Engineering an antibody interface on a cupin barrel

A surface made largely of β-strands poses a chemical problem: a binder must bury its scattered nonpolar groups while finding partners for the polar and charged groups among them. The target here is a Cupin 2 conserved barrel domain-containing protein from an Actinomycetes bacterium, and the binder is an antibody Fv. All structures and outcomes come from computer prediction, not from an assay.

Target sequence: MSISHVKPENIELIREDSNNLSFRQLANFNSHGADVSLTWVEINGAHRSLVTNKSTRVYYLLEGSFVFNIFPEDEILASAGDIVVIPRSQEYSFLGSGKYLVINGPAFQEGDDIYQP

Starting binder: VH: DVQLQESGPSLVKPSQTLSLTCSVTGDSASFNFGSWIRKFPGNRLEYMGYVTGSRFNNYNPSLKSRISITRDTSKNQYYLDLNSVTTEDTATYYCANAIEIYWGQGTLVTVSA VL: DIVLTQSPATLSVTPGNSVSLSCRASQSIDNMLHWYQQKSHESPRLLIKYARRKASGIPSRFRGRGRGTRFRLSINSVETEDFGMYFCQQLLSLPSTFGGGTKLEIK

In silico complex, binder last:
Amino acid sequence: MSISHVKPENIELIREDSNNLSFRQLANFNSHGADVSLTWVEINGAHRSLVTNKSTRVYYLLEGSFVFNIFPEDEILASAGDIVVIPRSQEYSFLGSGKYLVINGPAFQEGDDIYQP
Amino acid sequence: DVQLQESGPSLVKPSQTLSLTCSVTGDSASFNFGSWIRKFPGNRLEYMGYVTGSRFNNYNPSLKSRISITRDTSKNQYYLDLNSVTTEDTATYYCANAIEIYWGQGTLVTVSA
Amino acid sequence: DIVLTQSPATLSVTPGNSVSLSCRASQSIDNMLHWYQQKSHESPRLLIKYARRKASGIPSRFRGRGRGTRFRLSINSVETEDFGMYFCQQLLSLPSTFGGGTKLEIK
Repeated sequence: MSISHVKPENIELIREDSNNLSFRQLANFNSHGADVSLTWVEINGAHRSLVTNKSTRVYYLLEGSFVFNIFPEDEILASAGDIVVIPRSQEYSFLGSGKYLVINGPAFQEGDDIYQP
Repeated sequence: DVQLQESGPSLVKPSQTLSLTCSVTGDSASFNFGSWIRKFPGNRLEYMGYVTGSRFNNYNPSLKSRISITRDTSKNQYYLDLNSVTTEDTATYYCANAIEIYWGQGTLVTVSA
Repeated sequence: DIVLTQSPATLSVTPGNSVSLSCRASQSIDNMLHWYQQKSHESPRLLIKYARRKASGIPSRFRGRGRGTRFRLSINSVETEDFGMYFCQQLLSLPSTFGGGTKLEIK
């Protein structure tokens, strides 16, 4: 991978209605390799409960308010400027109105998010 | 701990605007969803909407464009404005935050001529 | 619209007995459901968060279970202070919605 300059306005905005969000994959596995991915997200509602198998997930909150439900008994009230780090194998969900960056190390790949039936 | 207190009129005439204030105090007052919920006679609860910061809010579609929920973070206050009220808006109004972990005591608002 | 249907509408019980209250969602809401108690002339009190997690200070006789579309609130050995209204709330779609409630009353 070589040095690149990514301009978010040139990246497709994709809707994911099942989790009440839209996102832009600013750096992903296909464009920047396996080490890290960076996704910009706007959400208004709940993100379903999930576990991630393969990556540590970092949420950097850009705007708004968020409540993270950390299974089994933790809850994090977070707002713009905060960072929430979710390790592998941690079940969580969250409810938010705002915008964030999510960073995966290693990079997100399809199938990394495991949803509960 | 977090405390919420509703304030505003207890009687409003039809066609007027119902305006309520929620004052929030406590350790986590600055970083919460600010929501309004009402209970009608007969114990039916209706979620009216919420505000999170100045740019994000969401309203119950049944209230259409009659509702506005705003906040003033410097005062730790949230506001409800409900326009063009009718007698069917008679209810006990609650403010709540942190995804309804904390509730105010509620204030009965009667809409009548 | 996500509709929550609570049953029964009224449940009569002798103190000391156990009960179970039902909430059904019109579509899957994952675990995004809260339970509330409301006594006469009081604000709603949060009992259970996210279907199964007891809120702070809630007695161990209260237990939530369920995921998807079917949820239950159990009260083991009902005490006289437990009588009142019980509501469920879905949190998957915002703004959220509430069920119609179950009245728990003395038999």

Binder residues are marked HC (heavy chain) or LC (light chain), and unmarked residues belong to the target. Numbering is sequential along each chain rather than by an antibody scheme. Each trial modifies the baseline, the best design so far.

1. LC Tyr50Lys replaces a CDR-L2 ring that rests against Asn69. In silico, the variant's affinity declines sharply relative to the baseline, and the mutation is dropped. No reliable binding geometry emerges. A flexible, charged chain is probably a poor substitute for a flat ring against the asparagine amide.

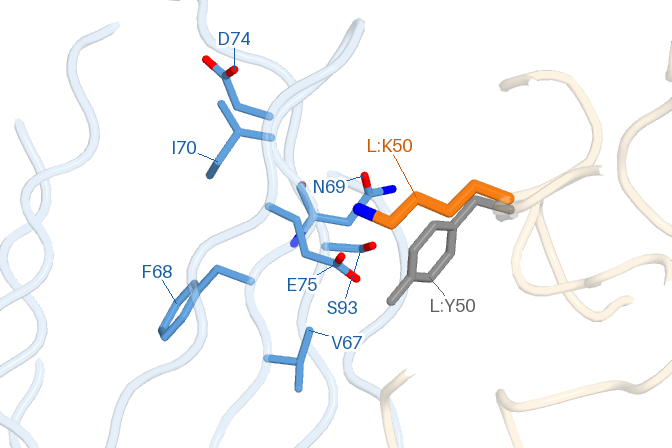
LC Tyr50Lys is laid onto the earlier pose near Val67, Asn69 and Glu75, with the old side chain gray, the new one orange and target residues blue. Throughout, dashed lines are the polar contacts of just the one model drawn; a bond that most other predictions lack is treated as absent in the text.

2. HC Phe56Ser is paired with HC Ile101Val. The CDR-H2 phenylalanine covers Glu63, Gly64 and Ser97 through Lys99, whereas the CDR-H3 isoleucine only grazes Glu75. Should the pair be adopted, the target is expected to be held more weakly, so the baseline stands. The modelled complex is uncertain. Losing the broad ring is the likelier cause, although neither mutation is tested alone.

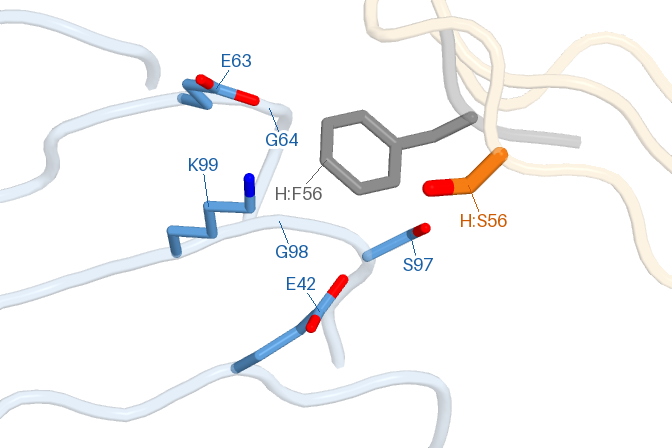
HC Phe56Ser is shown with Glu63, Ser97, Gly98 and Lys99.

3. HC Phe33Tyr adds a hydroxyl to a CDR-H1 ring lying across Ser65, Val67, Leu95, Gly96 and Ser97. The substitution reduces predicted affinity and is not kept. The variant cannot be placed with confidence, but this partly nonpolar patch may offer the hydroxyl neither room nor a hydrogen-bond partner.

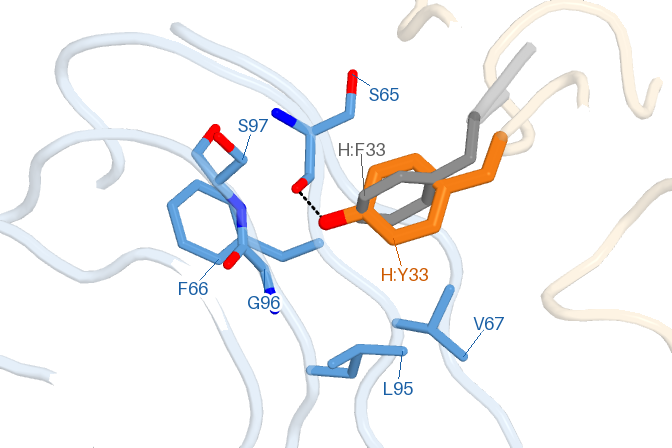
HC Phe33Tyr is shown with Ser65, Val67, Leu95 and Gly96.

4. HC Phe31Val shrinks a CDR-H1 residue that only brushes Leu77. For this variant, computed affinity increases, and it becomes the baseline. The valine makes no persistent target contact. Elsewhere, the HC Thr52 backbone gains a hydrogen bond to Ser65, while HC Tyr50 loses one to Asn44. The benefit appears indirect, perhaps because the loop settles better without the ring.

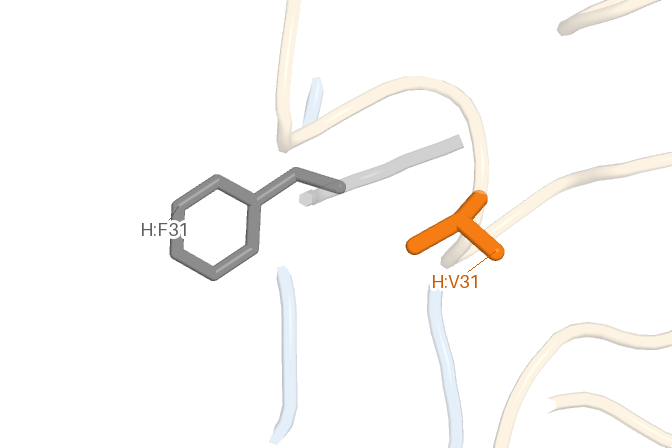
HC Phe31Val is shown with the old binder laid onto the new pose, and no target residue is close enough to be drawn.

5. HC Phe56Pro is combined with LC Arg53Phe. In this baseline, the phenylalanine contacts Lys99, and the CDR-L2 arginine lies against Glu73 while hydrogen-bonding to Asn69 and the Pro72 backbone. Introduced together, the mutations severely compromise predicted affinity and are discarded. No dependable pose results. Proline may distort CDR-H2, and phenylalanine cannot replace the arginine's hydrogen bonds; either could be responsible.

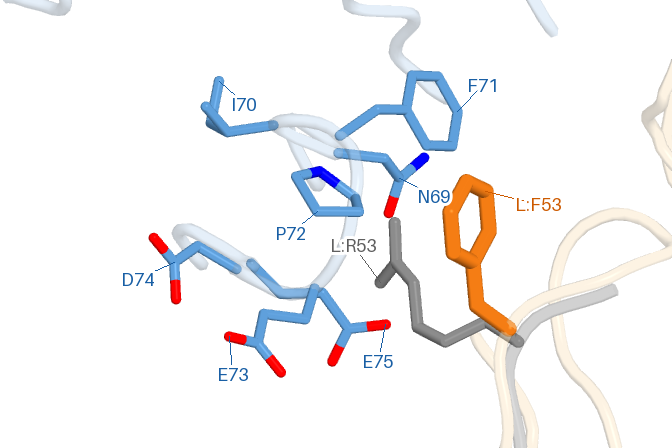
LC Arg53Phe is shown with Asn69, Pro72, Glu73 and Asp74.

6. HC Thr52Phe enlarges a CDR-H2 residue that sits against Ser65, bonds to it through the backbone, and also hydrogen-bonds to the Ser97 backbone. In silico, affinity falls far below that of the baseline, which is retained. The binding mode is unresolved. Where the two backbones approach this closely, a phenyl ring probably does not fit.

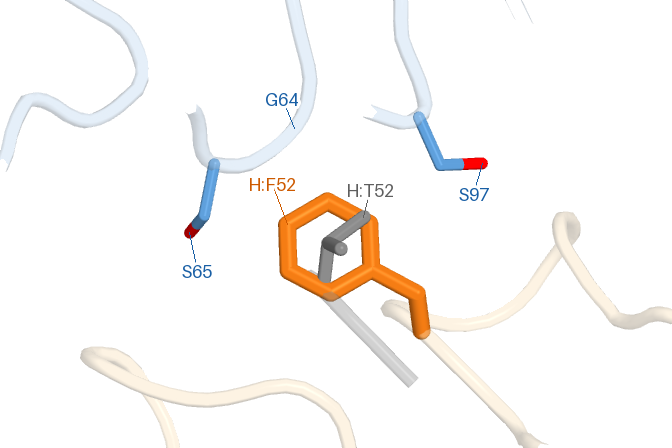
HC Thr52Phe is shown with Gly64, Ser65 and Ser97.

7. LC Leu92Phe alters a CDR-L3 residue that touches Arg48 and makes a backbone hydrogen bond to Asn20. Should it be adopted, the target is predicted to be held about equally tightly, so leucine stays. The ring lies against Asn20, Ala46 and Arg48, and a backbone bond to Ala46 appears. Losses elsewhere, including the salt bridge from LC Arg67 to Glu91, may offset these gains.

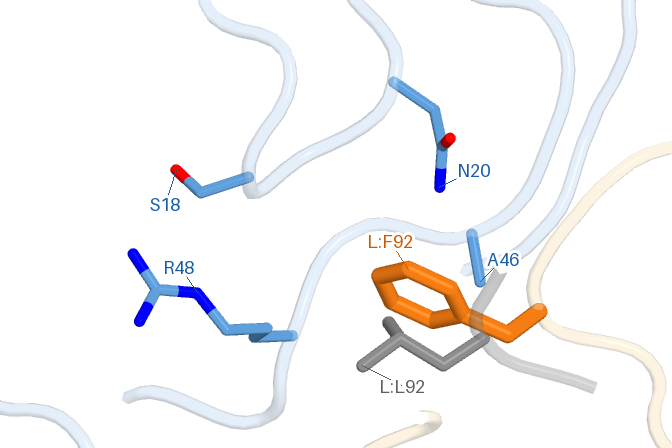
LC Leu92Phe is shown with Asn20, Ala46 and Arg48.

8. HC Arg55Asn removes a CDR-H2 side chain that forms a salt bridge with Glu63. The substitution greatly reduces modelled affinity and is rejected. No trustworthy pose is available to explain why. The lost charge pair may contribute, but so may the way asparagine itself fits this loop.

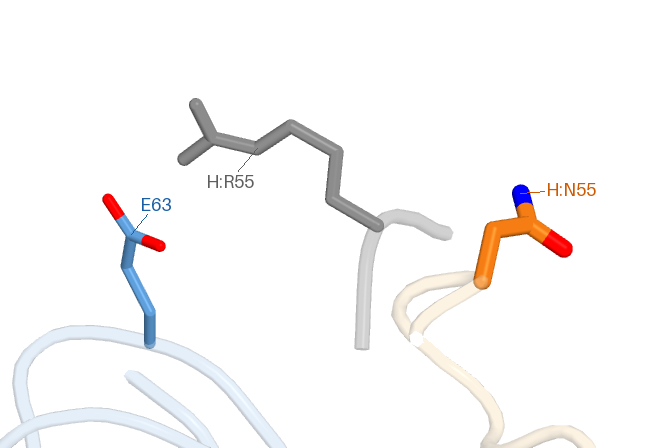
HC Arg55Asn is shown with Glu63.

9. LC Met32Phe changes a CDR-L1 residue that only just reaches Ala46 and Ser93. This variant's predicted affinity increases, making it the new baseline. The ring presses against Ala46, Arg48 and Ser93, while LC Leu91 gains contact with Leu95 and HC Asn32 bonds to Ser79. A broad, rigid side chain seems to fill space that methionine leaves loosely occupied.

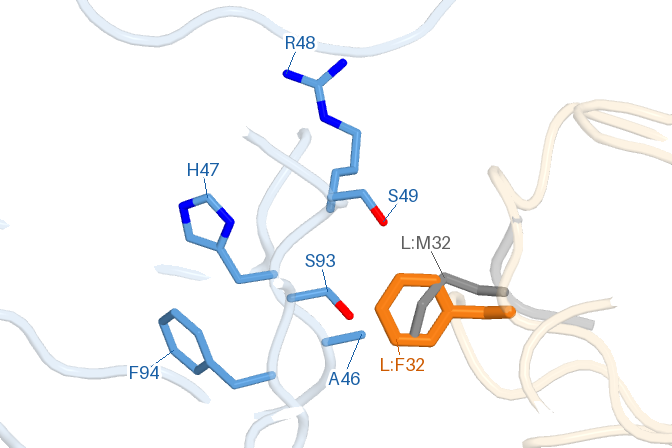
LC Met32Phe is shown with Ala46, Arg48, Ser93 and Phe94.

10. HC Arg55Gly, HC Ala98Thr and LC Leu92Phe are made together. The arginine pairs with Glu63 but also lies near the like-charged Lys99. The CDR-H3 alanine skims Val67, and the leucine now only grazes Asn20, Ala46 and Arg48. Introduced into the binder, the three leave computed affinity roughly conserved, and none is kept.

Neither new HC residue holds a steady contact, while LC Phe92 covers Ala46 and Arg48. The HC Arg55 salt bridge is thus dispensable in this combination, so its loss may not fully explain trial 8. Glycine might suit the loop better than asparagine, or the other mutations might compensate.

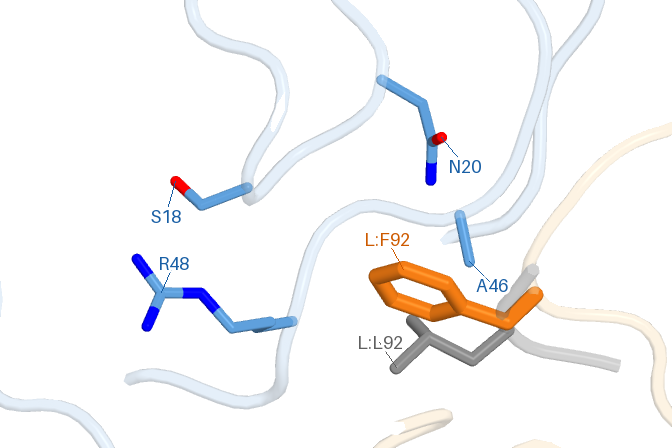
LC Leu92Phe is shown with Ser18, Asn20, Ala46 and Arg48.

11. HC Phe56Arg is combined with HC Glu100Gln and LC Leu92Phe. The phenylalanine lies over Glu63 and Ser97 through Lys99, the CDR-H3 glutamate has no lasting contact, and the leucine touches its neighbours lightly. In silico, affinity improves over the baseline, and all three are carried forward.

HC Arg56 forms salt bridges with Glu42 and Glu63, hydrogen-bonds to Ser97, and still covers Ser97 and Gly98. LC Phe92 again meets Ala46 and Arg48, while HC Gln100 stays clear of the target. Arginine plausibly supplies both the reach that serine and proline lack and a complementary charge, but its contribution is not isolated.

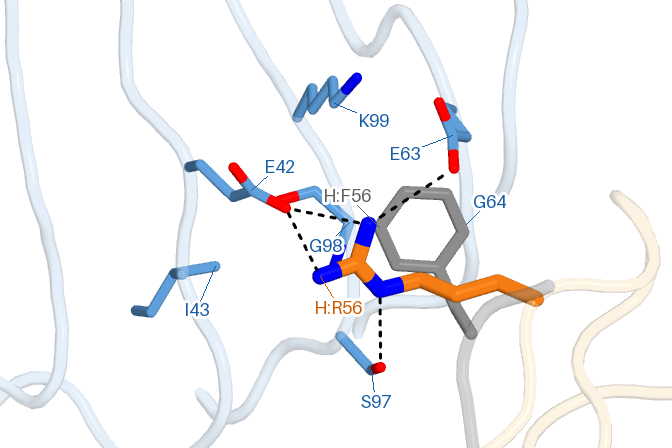
HC Phe56Arg is shown with Glu42, Glu63, Ser97 and Lys99.

12. LC Phe92Thr removes the ring from Ala46 and Arg48, at a position whose backbone bonds to Asn20 and Ala46. Should it be adopted, the target is expected to be held much more weakly, so phenylalanine stays. Both backbone bonds survive, but the side-chain packing disappears, and HC Phe33 loses Gly96 and Ser97. Since leucine and phenylalanine are comparable in trial 7, the need is probably for nonpolar bulk rather than aromaticity.

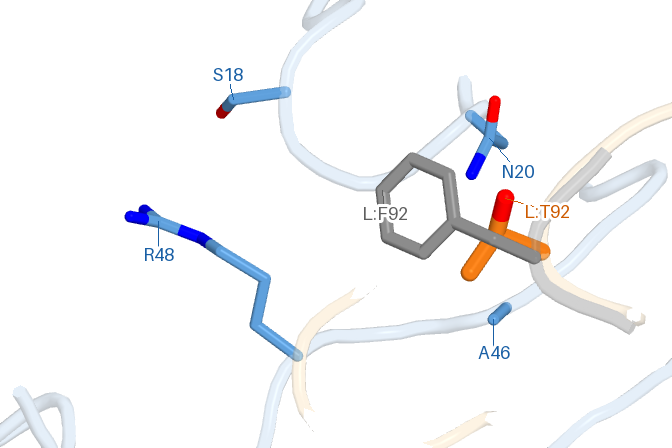
LC Phe92Thr is shown with Asn20, Ala46 and Arg48.

13. HC Asn32Gly, HC Thr52Ile and HC Asn58Gly alter CDR-H1 and CDR-H2. The asparagines hydrogen-bond to the Ala78 backbone and Asn44, respectively, and the threonine contacts Gly64 and Ser65. The substitutions reduce predicted affinity and are set aside. Both asparagine bonds vanish, and although HC Ile52 also reaches Ser97, HC Phe33 loses contact with Ser65 through Val67. Crowding by isoleucine or the missing bonds could be responsible.

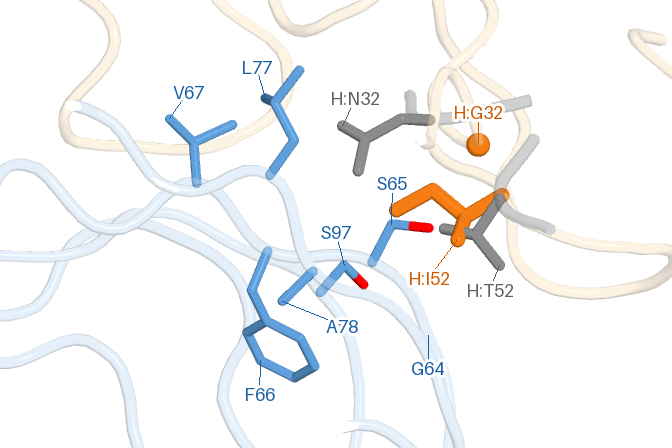
HC Thr52Ile and HC Asn32Gly are shown with Gly64, Ser65, Ala78 and Ser97.

14. LC Phe32Ile, LC Leu91Gly and LC Leu94Met change a nonpolar cluster. The ring covers Ala46, Ser93 and Phe94; both CDR-L3 leucines contact Leu95, and LC Leu94 also meets Asn44 and Gly45. The variant's modelled affinity decreases steeply, and the baseline is unchanged. All three replacements make only glancing contacts. The cluster probably needs its close fit, though the loss cannot be apportioned.

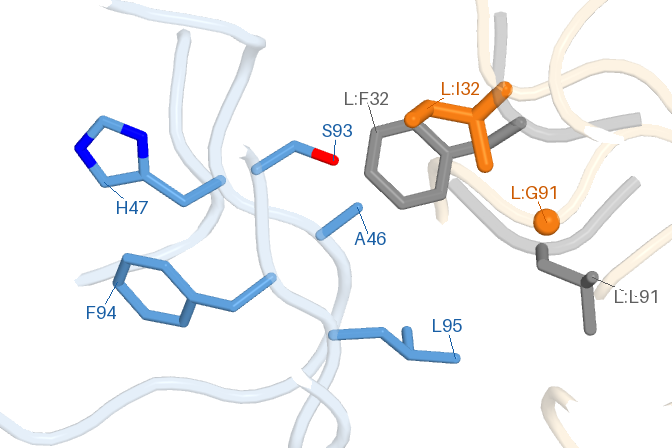
LC Phe32Ile and LC Leu91Gly are shown with Ala46, Ser93, Phe94 and Leu95.

15. HC Tyr50Ile accompanies LC Phe92Leu. The CDR-H2 tyrosine rests on Ser97 and hydrogen-bonds to it and to Asn44, while the phenylalanine covers Ala46 and Arg48. Introduced together, they compromise predicted affinity and are not retained. The pose shifts, HC Ile50 makes no stable contact, and LC Leu92 keeps only its backbone bonds. Trial 7 makes the tyrosine's loss the stronger suspect, although that comparison uses an earlier baseline.

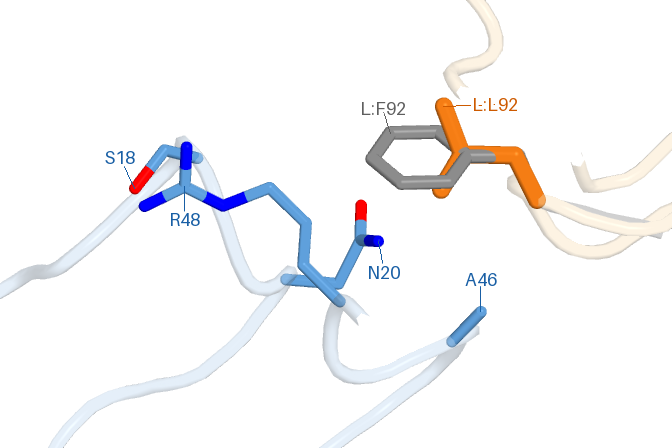
LC Phe92Leu is shown with Asn20, Ala46 and Arg48.

16. HC Asn32Gly, now alone, removes the side chain that bonds to the Ala78 backbone. In silico, affinity is on par with the baseline, which stands. The glycine backbone bonds to Ser65, and HC Val31 reaches Leu77, while HC Phe33 loses Phe66 and Val67. The asparagine appears dispensable, which points to HC Thr52Ile, HC Asn58Gly or a combined effect in trial 13.

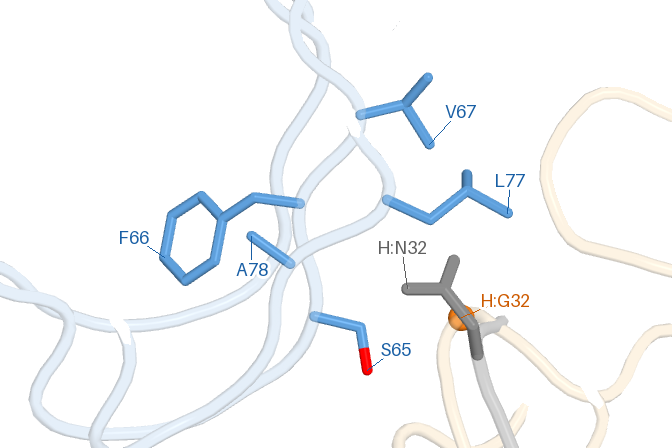
HC Asn32Gly is shown with Ser65, Leu77 and Ala78.

17. HC Ser54Asp is paired with LC Asn31His. The CDR-H2 serine touches Glu63 and bonds to the Gly64 backbone, while the CDR-L1 asparagine only grazes Ser49. Should both be adopted, the target is predicted to be held more tightly, and the pair enters the baseline. HC Asp54 keeps the bond and lies against Gly64. LC His31 contacts Phe71 and Ser93 and hydrogen-bonds to the latter. Its ring, able both to pack and to bond, is a plausible source of the gain, but the mutations are not separated.

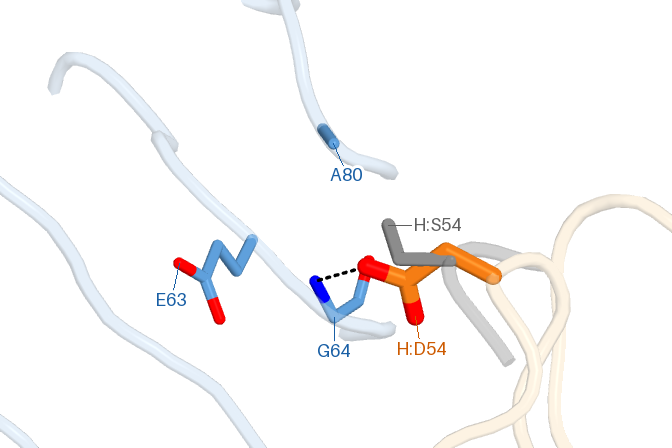
HC Ser54Asp is shown with Glu63, Gly64 and Ala80.

The best design is this last baseline, with a predicted affinity far above that of the starting binder and a confidently modelled interface. It carries HC Phe31Val, HC Ser54Asp, HC Phe56Arg, HC Glu100Gln, LC Asn31His, LC Met32Phe and LC Leu92Phe.

Final binder: VH: DVQLQESGPSLVKPSQTLSLTCSVTGDSASVNFGSWIRKFPGNRLEYMGYVTGDRRNNYNPSLKSRISITRDTSKNQYYLDLNSVTTEDTATYYCANAIQIYWGQGTLVTVSA VL: DIVLTQSPATLSVTPGNSVSLSCRASQSIDHFLHWYQQKSHESPRLLIKYARRKASGIPSRFRGRGRGTRFRLSINSVETEDFGMYFCQQLFSLPSTFGGGTKLEIK

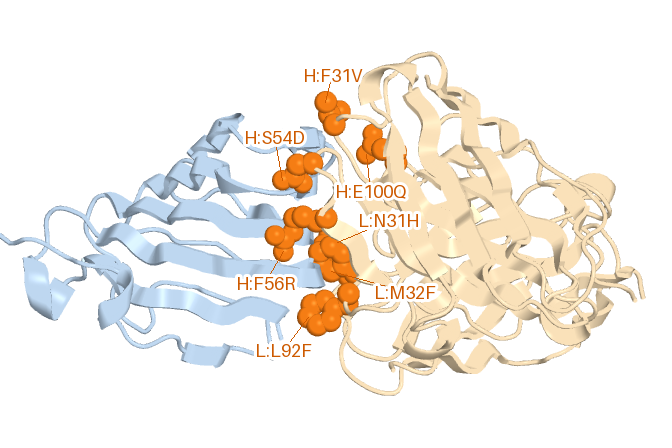
The whole final complex is shown with the target pale blue, the binder pale orange, and side chains that differ from the start as orange spheres.

On the light chain, the predictions favor broad side chains that cover the target: phenylalanine at LC 32 over Ala46 and Ser93, a bulky nonpolar residue at LC 92 beside Arg48, and tyrosine at LC 50 against Asn69. Results from combined mutations also support histidine at LC 31, arginine at LC 53, and leucines at LC 91 and LC 94.

On the heavy chain, they favor phenylalanine at HC 33, compact threonine at HC 52, and valine over phenylalanine at the peripheral HC 31. With less certainty, they support tyrosine at HC 50 against Ser97, aspartate at HC 54 beside Gly64, and arginine at HC 56 facing Glu42 and Glu63.

The predictions argue against a hydroxyl on the HC 33 ring, bulk at HC 52, lysine at LC 50, asparagine at HC 55, and shrinking LC 92 to threonine. Combinations that shorten HC 56 or thin the light chain's nonpolar cluster are also best avoided.